Designing a minibinder against a Saccharothrix N-acetyltransferase

The target is a RimJ/RimL family protein N-acetyltransferase from Saccharothrix. Its site centers on a helix in which small alanine and glycine residues lie among aromatic ones, with charged residues toward either end.

Target sequence: MEPVDLKADGFVLDQLTAADAPALLAAVDDDAIGQWLSGYRLPDERAALAFIGYRAWQWAADQRCSWVVRDEDGAIAGEVCLRDLDHHDRNALAVCWTAATHRGRGVAVAALTAALRFGFEEVGLHRVGYRHSVANHASRRVAEKCGFTFEGTLRGAELVHGVHHDLLQWSRLATD

Starting binder, 74 residues in a helical fold: RLERKKRAFRKIFRDWRDDGLFDDDDLDDDDDLEIFADFFLRFMKRNSSPEEYEQFKEFLDEFLDDDDFDEYLR

The two are predicted to dock like this:
Amino acid sequence: MEPVDLKADGFVLDQLTAADAPALLAAVDDDAIGQWLSGYRLPDERAALAFIGYRAWQWAADQRCSWVVRDEDGAIAGEVCLRDLDHHDRNALAVCWTAATHRGRGVAVAALTAALRFGFEEVGLHRVGYRHSVANHASRRVAEKCGFTFEGTLRGAELVHGVHHDLLQWSRLATD
Amino acid sequence: RLERKKRAFRKIFRDWRDDGLFDDDDLDDDDDLEIFADFFLRFMKRNSSPEEYEQFKEFLDEFLDDDDFDEYLR
């Protein structure tokens, strides 16, 4: 599908471009992002460019809806995604991160709320899942504030730096 | 479907070339394309079945070795 820009309470959700590669690289070079989110280790600007191309490809291939979250100055505040799109069962998983410079400003809640609306109303999803490490208290608060329903603990569900971690599983339904 | 994913890749690659992200008049640009494809496959491997990954890897190997390489860069 073609990307669609969104607005989210003082933020713009749009697409990464090649010009964003240095800022993206700097934003994901962060201990909190590396601690909780695998797959965001970008060693250099060429990896950042390839990542930007991969995100655009995922839209076109119907695999992932992704947005960079920008503040009013156009600076990268984070990213929000609906990944693992399943058009048969009409479900996806939400993933988000907030840049260190923009934490504590409600970025993730605003962005995820807009992405959920798009997923239910435009993509026609029935269910959006959300998972985070049991130790990631910021993501837990995001799930609660976005109105997700707690479903349980996924034991040993994610391998990060050679260690399996437990995840909390949440969901939202189109009918909620 | 694999054909939709191949078409999507050709489109994204063409858009990036038209934006001037690849210098297509130098043999060293082949190394840039291989580096790009390698990272692309690394990202994809995490989120694809083994069969889907191998099929797309074969597509990228052919794409990089195609005698009509300049056609894909147009």

All structures here are computed, and each change in binding reflects how a model rates the predicted interface, with nothing measured. Each trial alters the working design, the best binder so far. Substitutions are always in the binder, and the partners they touch are the target's.

1. Phe39, in the binder's second helix, rests on target Pro43, Ala47 and Ala50. In what direction, if any, would Phe39→Val move predicted binding? Result: Downward, and the starting design stays. The variant cannot be placed reliably, so its contacts are unknown. Valine may be too short to reach this surface.

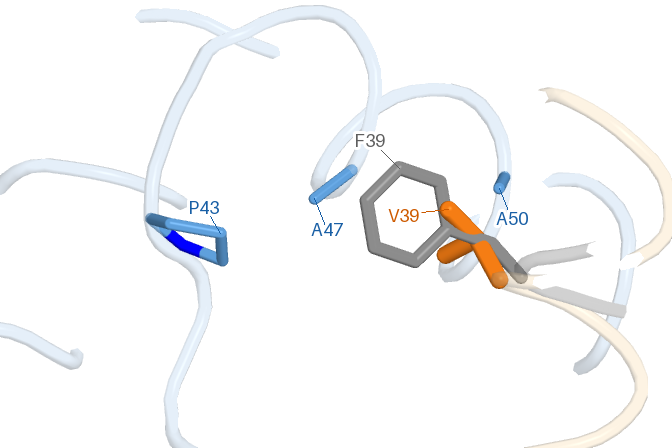
Phe39→Val beside target Pro43, Ala47 and Ala50, with the old side chain gray, the new one orange and target residues blue. Throughout, dashed lines are the polar contacts of just the one model drawn; some don't hold up in repeat predictions, and the text doesn't count them.

2. Asp19, in the first helix, has no consistent partner. Is binding predicted to get worse or better with Asp19→Val? Result: Better, and the substitution is kept. Valine grazes target Ala18 and Leu49, and the binder shifts, its Arg7 gaining a salt bridge to target Glu2. A nonpolar side chain probably suits this hydrophobic edge better than a charge.

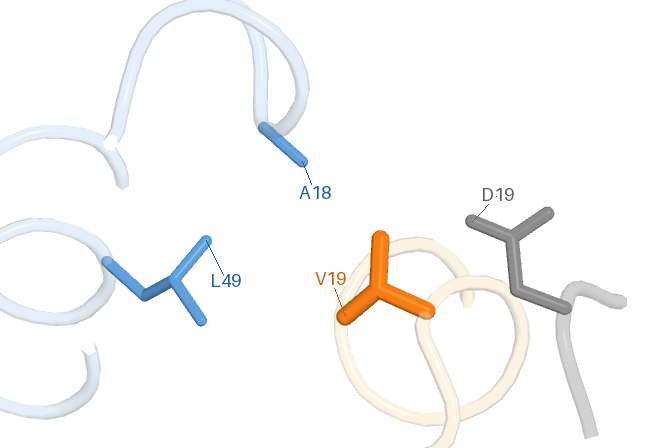
Asp19→Val near target Ala18 and Leu49, with the old binder laid onto the new pose.

3. In the first helix, Arg4 touches target Met1 and Glu2, hydrogen-bonds to the Ala60 backbone and pairs with Asp62, while Asp15 grazes Ala18. Third-helix Phe56 lies on target Trp57. Do Arg4→Asn, Asp15→Phe and Phe56→His make the modelled binder stickier? Result: No, less sticky, so they are dropped. Phe15 gains packing and His56 hydrogen-bonds to target Tyr54, but the binder shifts and both Arg4's and Arg7's salt bridges disappear. Those losses may outweigh the gains, though no substitution is tested alone.

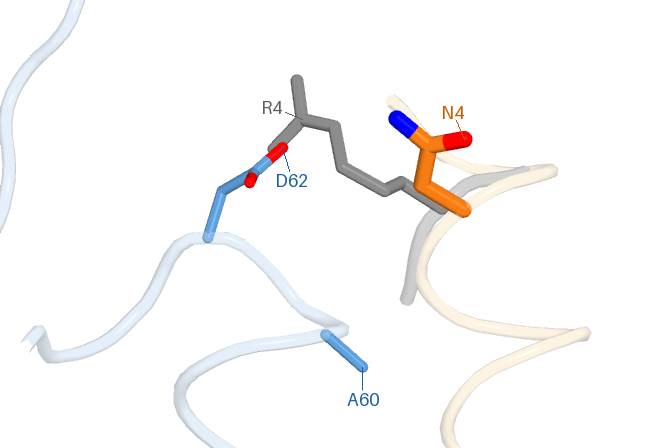
Arg4→Asn near target Ala60 and Asp62, with the old binder laid onto the new pose.

4. Ser48, in a loop, touches and hydrogen-bonds to target Tyr54. With Ser48→Ala, is the binder predicted to become less sticky? Result: No, it becomes stickier, and alanine is carried forward. It still sits against Tyr54, while binder Ile12 gains contact with target Ala56 and binder Glu52 hydrogen-bonds to target Gln58. Serine's hydrogen bond appears dispensable.

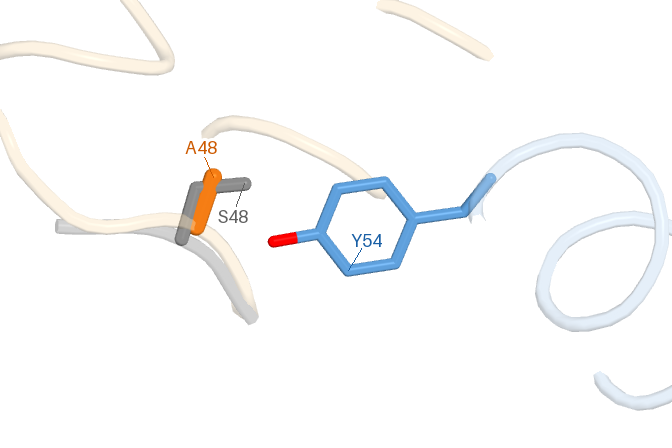
Ser48→Ala beside target Tyr54.

5. First-helix Ile12 covers target Gly53 and Ala56. Does Ile12→Val strengthen predicted binding? Result: No, binding gets weaker, and isoleucine stays. Valine reaches only Gly53. Such small target residues leave a hollow that probably needs isoleucine's extra carbon to fill it.

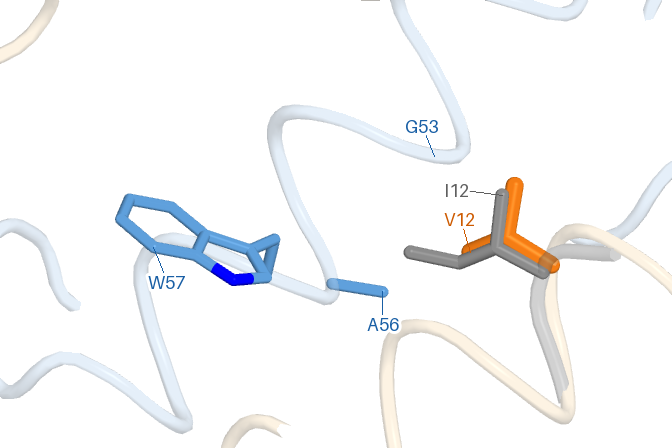
Ile12→Val with target Gly53, Ala56 and Trp57.

6. Phe39 now lies against target Arg46 and Ala50. Judge Phe39→Gln: does predicted binding drop? Result: No, it holds about steady, and the working design is unchanged. Glutamine gives up Ala50 but hydrogen-bonds to Arg46. Unlike valine, a longer polar side chain seems able to replace the ring.

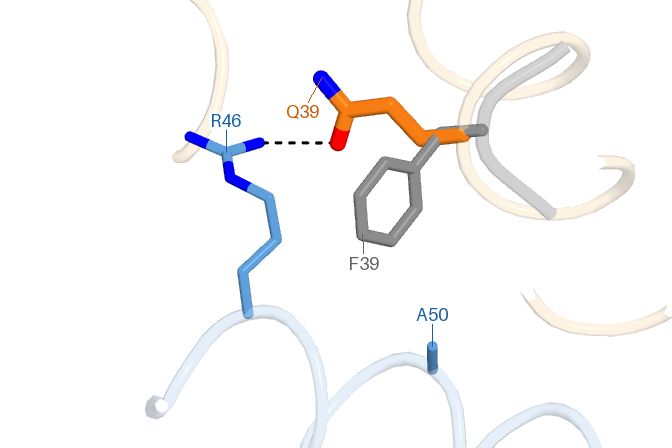
Phe39→Gln with target Arg46 and Ala50.

7. Loop residue Asp23 has no regular partner. In the second helix, Phe43 nestles against target Ala50, Phe51 and Tyr54, and Asn47 brushes Gly39 and Tyr54. Which way, if any, would Asp23→Asn, Phe43→Met and Asn47→Gln move predicted binding? Result: Sharply downward, so all are discarded. Asn23 remains unengaged and Gln47 meets Phe51, while Met43 touches only Ala47 and Ala50. Lost aromatic packing is a plausible cause, though not an isolated one.

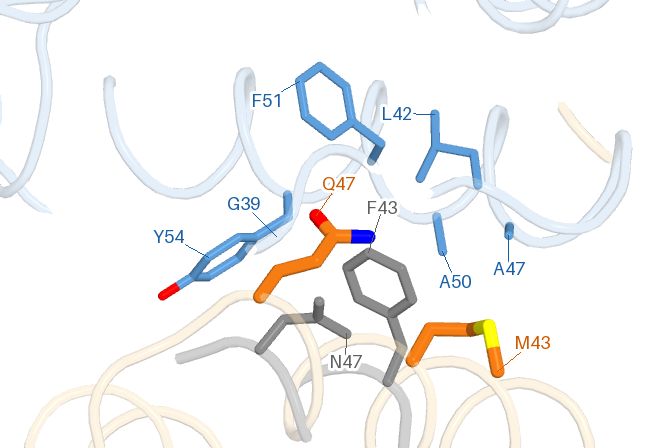
Phe43→Met and Asn47→Gln with target Gly39, Leu42, Ala47, Ala50, Phe51 and Tyr54.

8. First-helix Lys5 lies along target Trp57 and Ala61. Does modelled binding get worse or better with Lys5→Asn? Result: Worse, and lysine stays. Asparagine keeps Trp57 and hydrogen-bonds to the Ala61 backbone, but binder Ile12 loses target Ala56. Lysine's long carbon chain may seat the helix better.

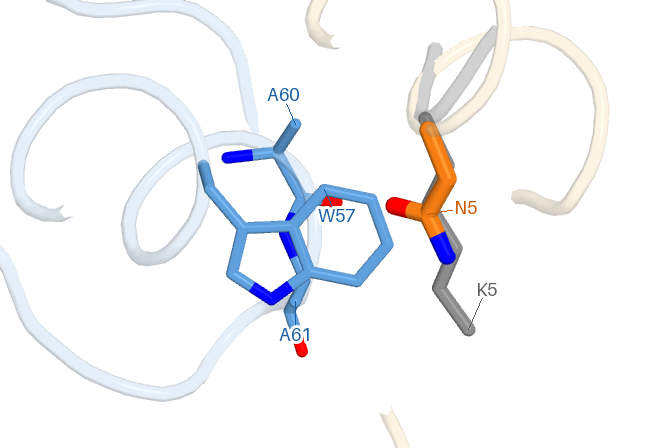
Lys5→Asn with target Trp57, Ala60 and Ala61.

9. First-helix Phe9 only skims target Trp57. Is Phe9→Gly expected to make the binder stickier? Result: No, far less sticky, and it is rejected. Glycine makes no lasting contact, yet so small a loss hardly explains the drop. Removing the ring may loosen the binder's core, and glycine tends to destabilize helices.

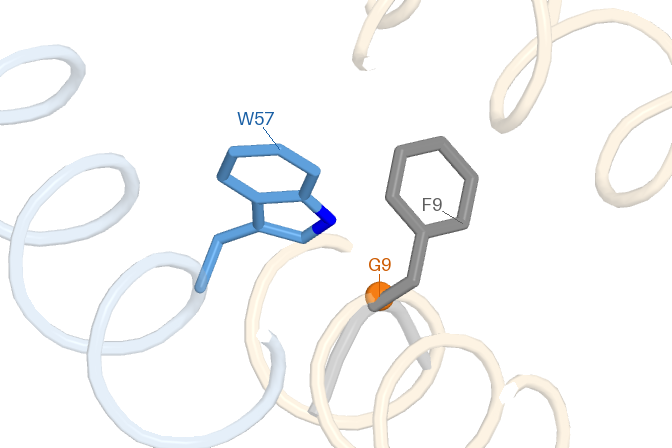
Phe9→Gly beside target Trp57.

10. Arg4 touches target Met1 and Glu2 and pairs with Asp62, Ala48 meets Tyr54, and third-helix Phe59 rests on Trp57. With Arg4→Lys, Ala48→Leu and Phe59→Met, does the modelled binder become less sticky? Result: Yes, much less, and none is kept. No dependable pose emerges to show why. Lysine preserves the charge, so crowding by leucine or loss of the ring may contribute.

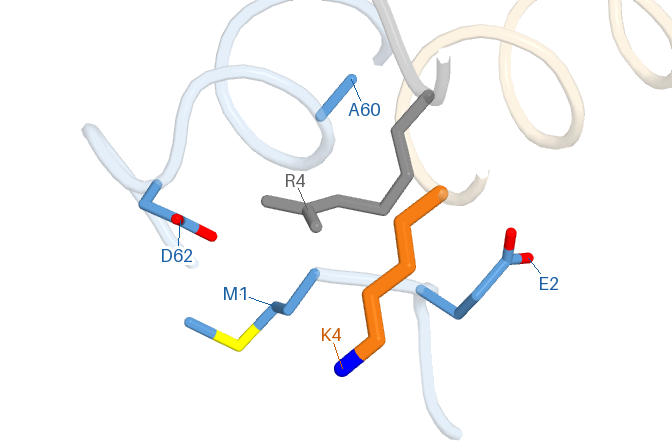
Arg4→Lys with target Met1, Glu2, Ala60 and Asp62.

11. Arg4 pairs with target Asp62, Ile12 covers Gly53 and Ala56, and Phe59 meets Trp57. Do Arg4→Glu, Ile12→Pro and Phe59→Gln strengthen predicted binding? Result: No, it gets much weaker, and the working design stands. The binder's placement is again uncertain. Glutamate could repel Asp62, proline could break the helix, and glutamine removes an aromatic partner, but their effects cannot be separated.

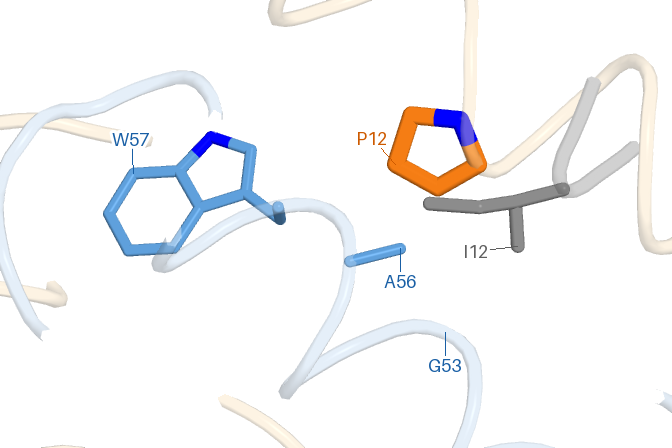
Ile12→Pro with target Gly53, Ala56 and Trp57.

12. Third-helix Glu52 hydrogen-bonds to target Tyr54 and Gln58 and touches Gln63, while Arg4 and Ile12 sit as before. Judge Arg4→His, Ile12→Val and Glu52→Arg: does predicted binding drop? Result: Yes, steeply, so they are set aside. His4 loses the Asp62 salt bridge, Val12 misses Ala56, and Arg52 keeps only Gln63. Valine was already unfavorable alone, and the lost polar links probably add to the cost.

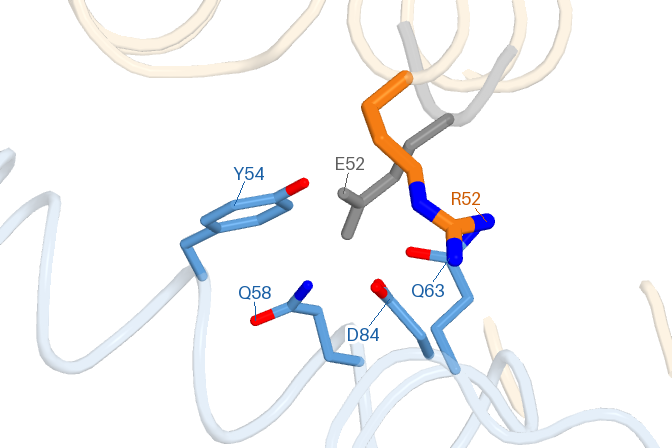
Glu52→Arg with target Tyr54, Gln58, Gln63 and Asp84.

13. Second-helix Phe40 sits on target Ala50, Gly53 and Tyr54. In what direction, if any, would Phe40→Tyr move computed binding? Result: Downward, and it is not adopted. Tyrosine retains those partners and hydrogen-bonds to the Ala50 backbone, but binder Arg4 loses target Met1 and Glu2, and binder Ile12 loses Ala56. The added bulk may displace the first helix.

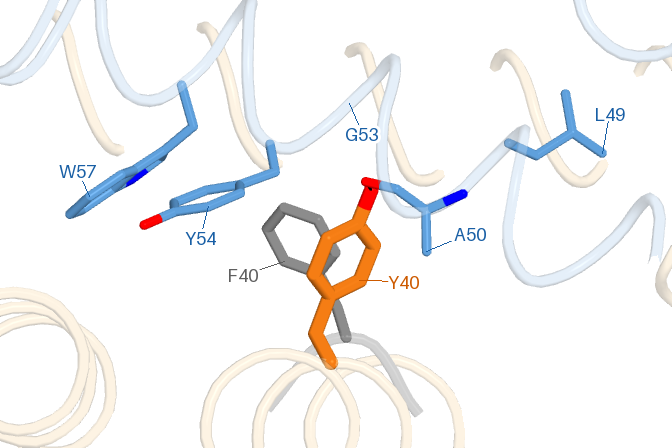
Phe40→Tyr with target Leu49, Ala50, Gly53, Tyr54 and Trp57.

14. Loop residue Leu21 touches target Arg46 and Leu49, Phe39 meets Arg46 and Ala50, and Phe40 covers Ala50, Gly53 and Tyr54. Is binding predicted to get worse or better with Leu21→Ala, Phe39→Glu and Phe40→Gln? Result: Better, and all three are kept. Ala21's backbone hydrogen-bonds to Arg46, and Glu39 forms a salt bridge with it. Gln40 bonds to the Ala50 backbone with less bulk than tyrosine, while binder Phe9 settles onto target Gly53 and Trp57. Charge pairing and a closer fit may both help, but the credit is shared.

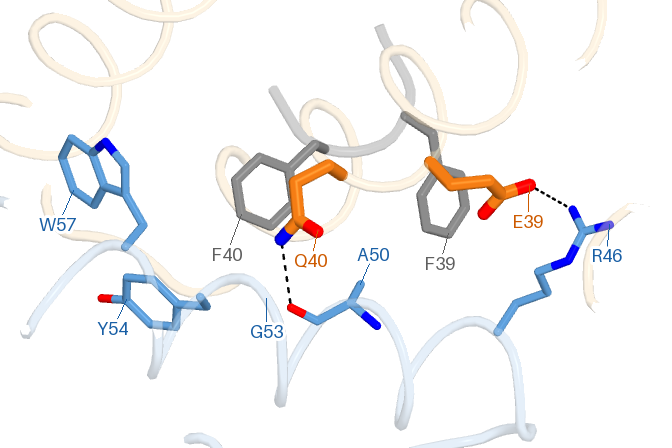
Phe40→Gln and Phe39→Glu with target Arg46, Ala50, Gly53, Tyr54 and Trp57.

15. Asp15 grazes target Ala18, Asp23 has no steady partner, and second-helix Met44 lies on target Tyr54 and Trp57. Do Asp15→Gln, Asp23→Pro and Met44→Phe make the modelled binder stickier? Result: Yes, stickier, and they join the working design. Gln15 touches target Thr17 and hydrogen-bonds to the Ala18 backbone, Phe44 presents a ring to the same aromatic pair, and Pro23, still unengaged, may stiffen its loop. Any of these could contribute.

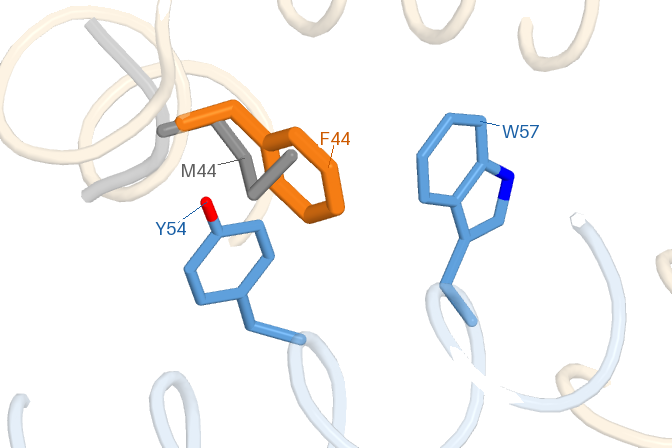
Met44→Phe with target Tyr54 and Trp57.

The best design combines trials 2, 4, 14 and 15. It is predicted to bind far better than the start, with a confidently modelled interface.

Final binder: RLERKKRAFRKIFRQWRDVGAFPDDDLDDDDDLEIFADEQLRFFKRNASPEEYEQFKEFLDEFLDDDDFDEYLR

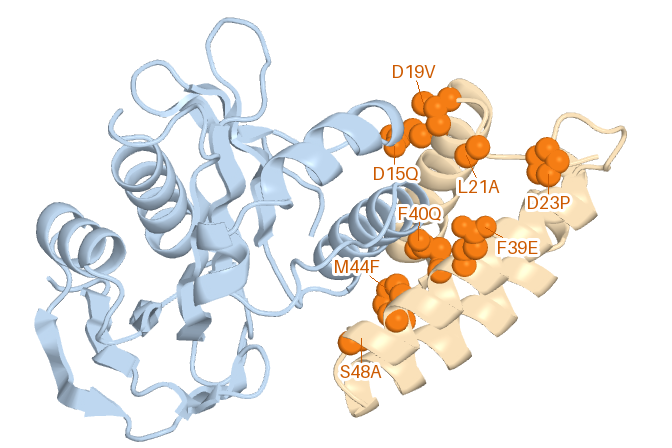
The final complex, with the target pale blue, the binder pale orange and side chains that differ from the start as orange spheres.

The predictions favor an aromatic center: binder Phe9, Phe43, Phe44, Phe56 and Phe59 around target Phe51, Tyr54 and Trp57, with Lys5 also along Trp57. They favor nonpolar side chains sized to their spots, namely Ile12 over target Gly53 and Ala56, Val19 by Ala18, and Ala48 against Tyr54.

Around this center, the favored design matches polar partners, although most were not tested alone. Binder Arg4, Arg7 and Glu39 pair with target Asp62, Glu2 and Arg46, respectively. Binder Glu52 hydrogen-bonds to target Tyr54 and Gln58, and binder Gln15 and Gln40 reach the target's backbone.

The predictions argue against shortening binder positions 5 and 12, glycine at 9, valine at 39 and tyrosine at 40. Every combination replacing Arg4, Phe43 or Phe59 also fares worse, and an added hydrogen bond does not appear to make up for disturbed packing.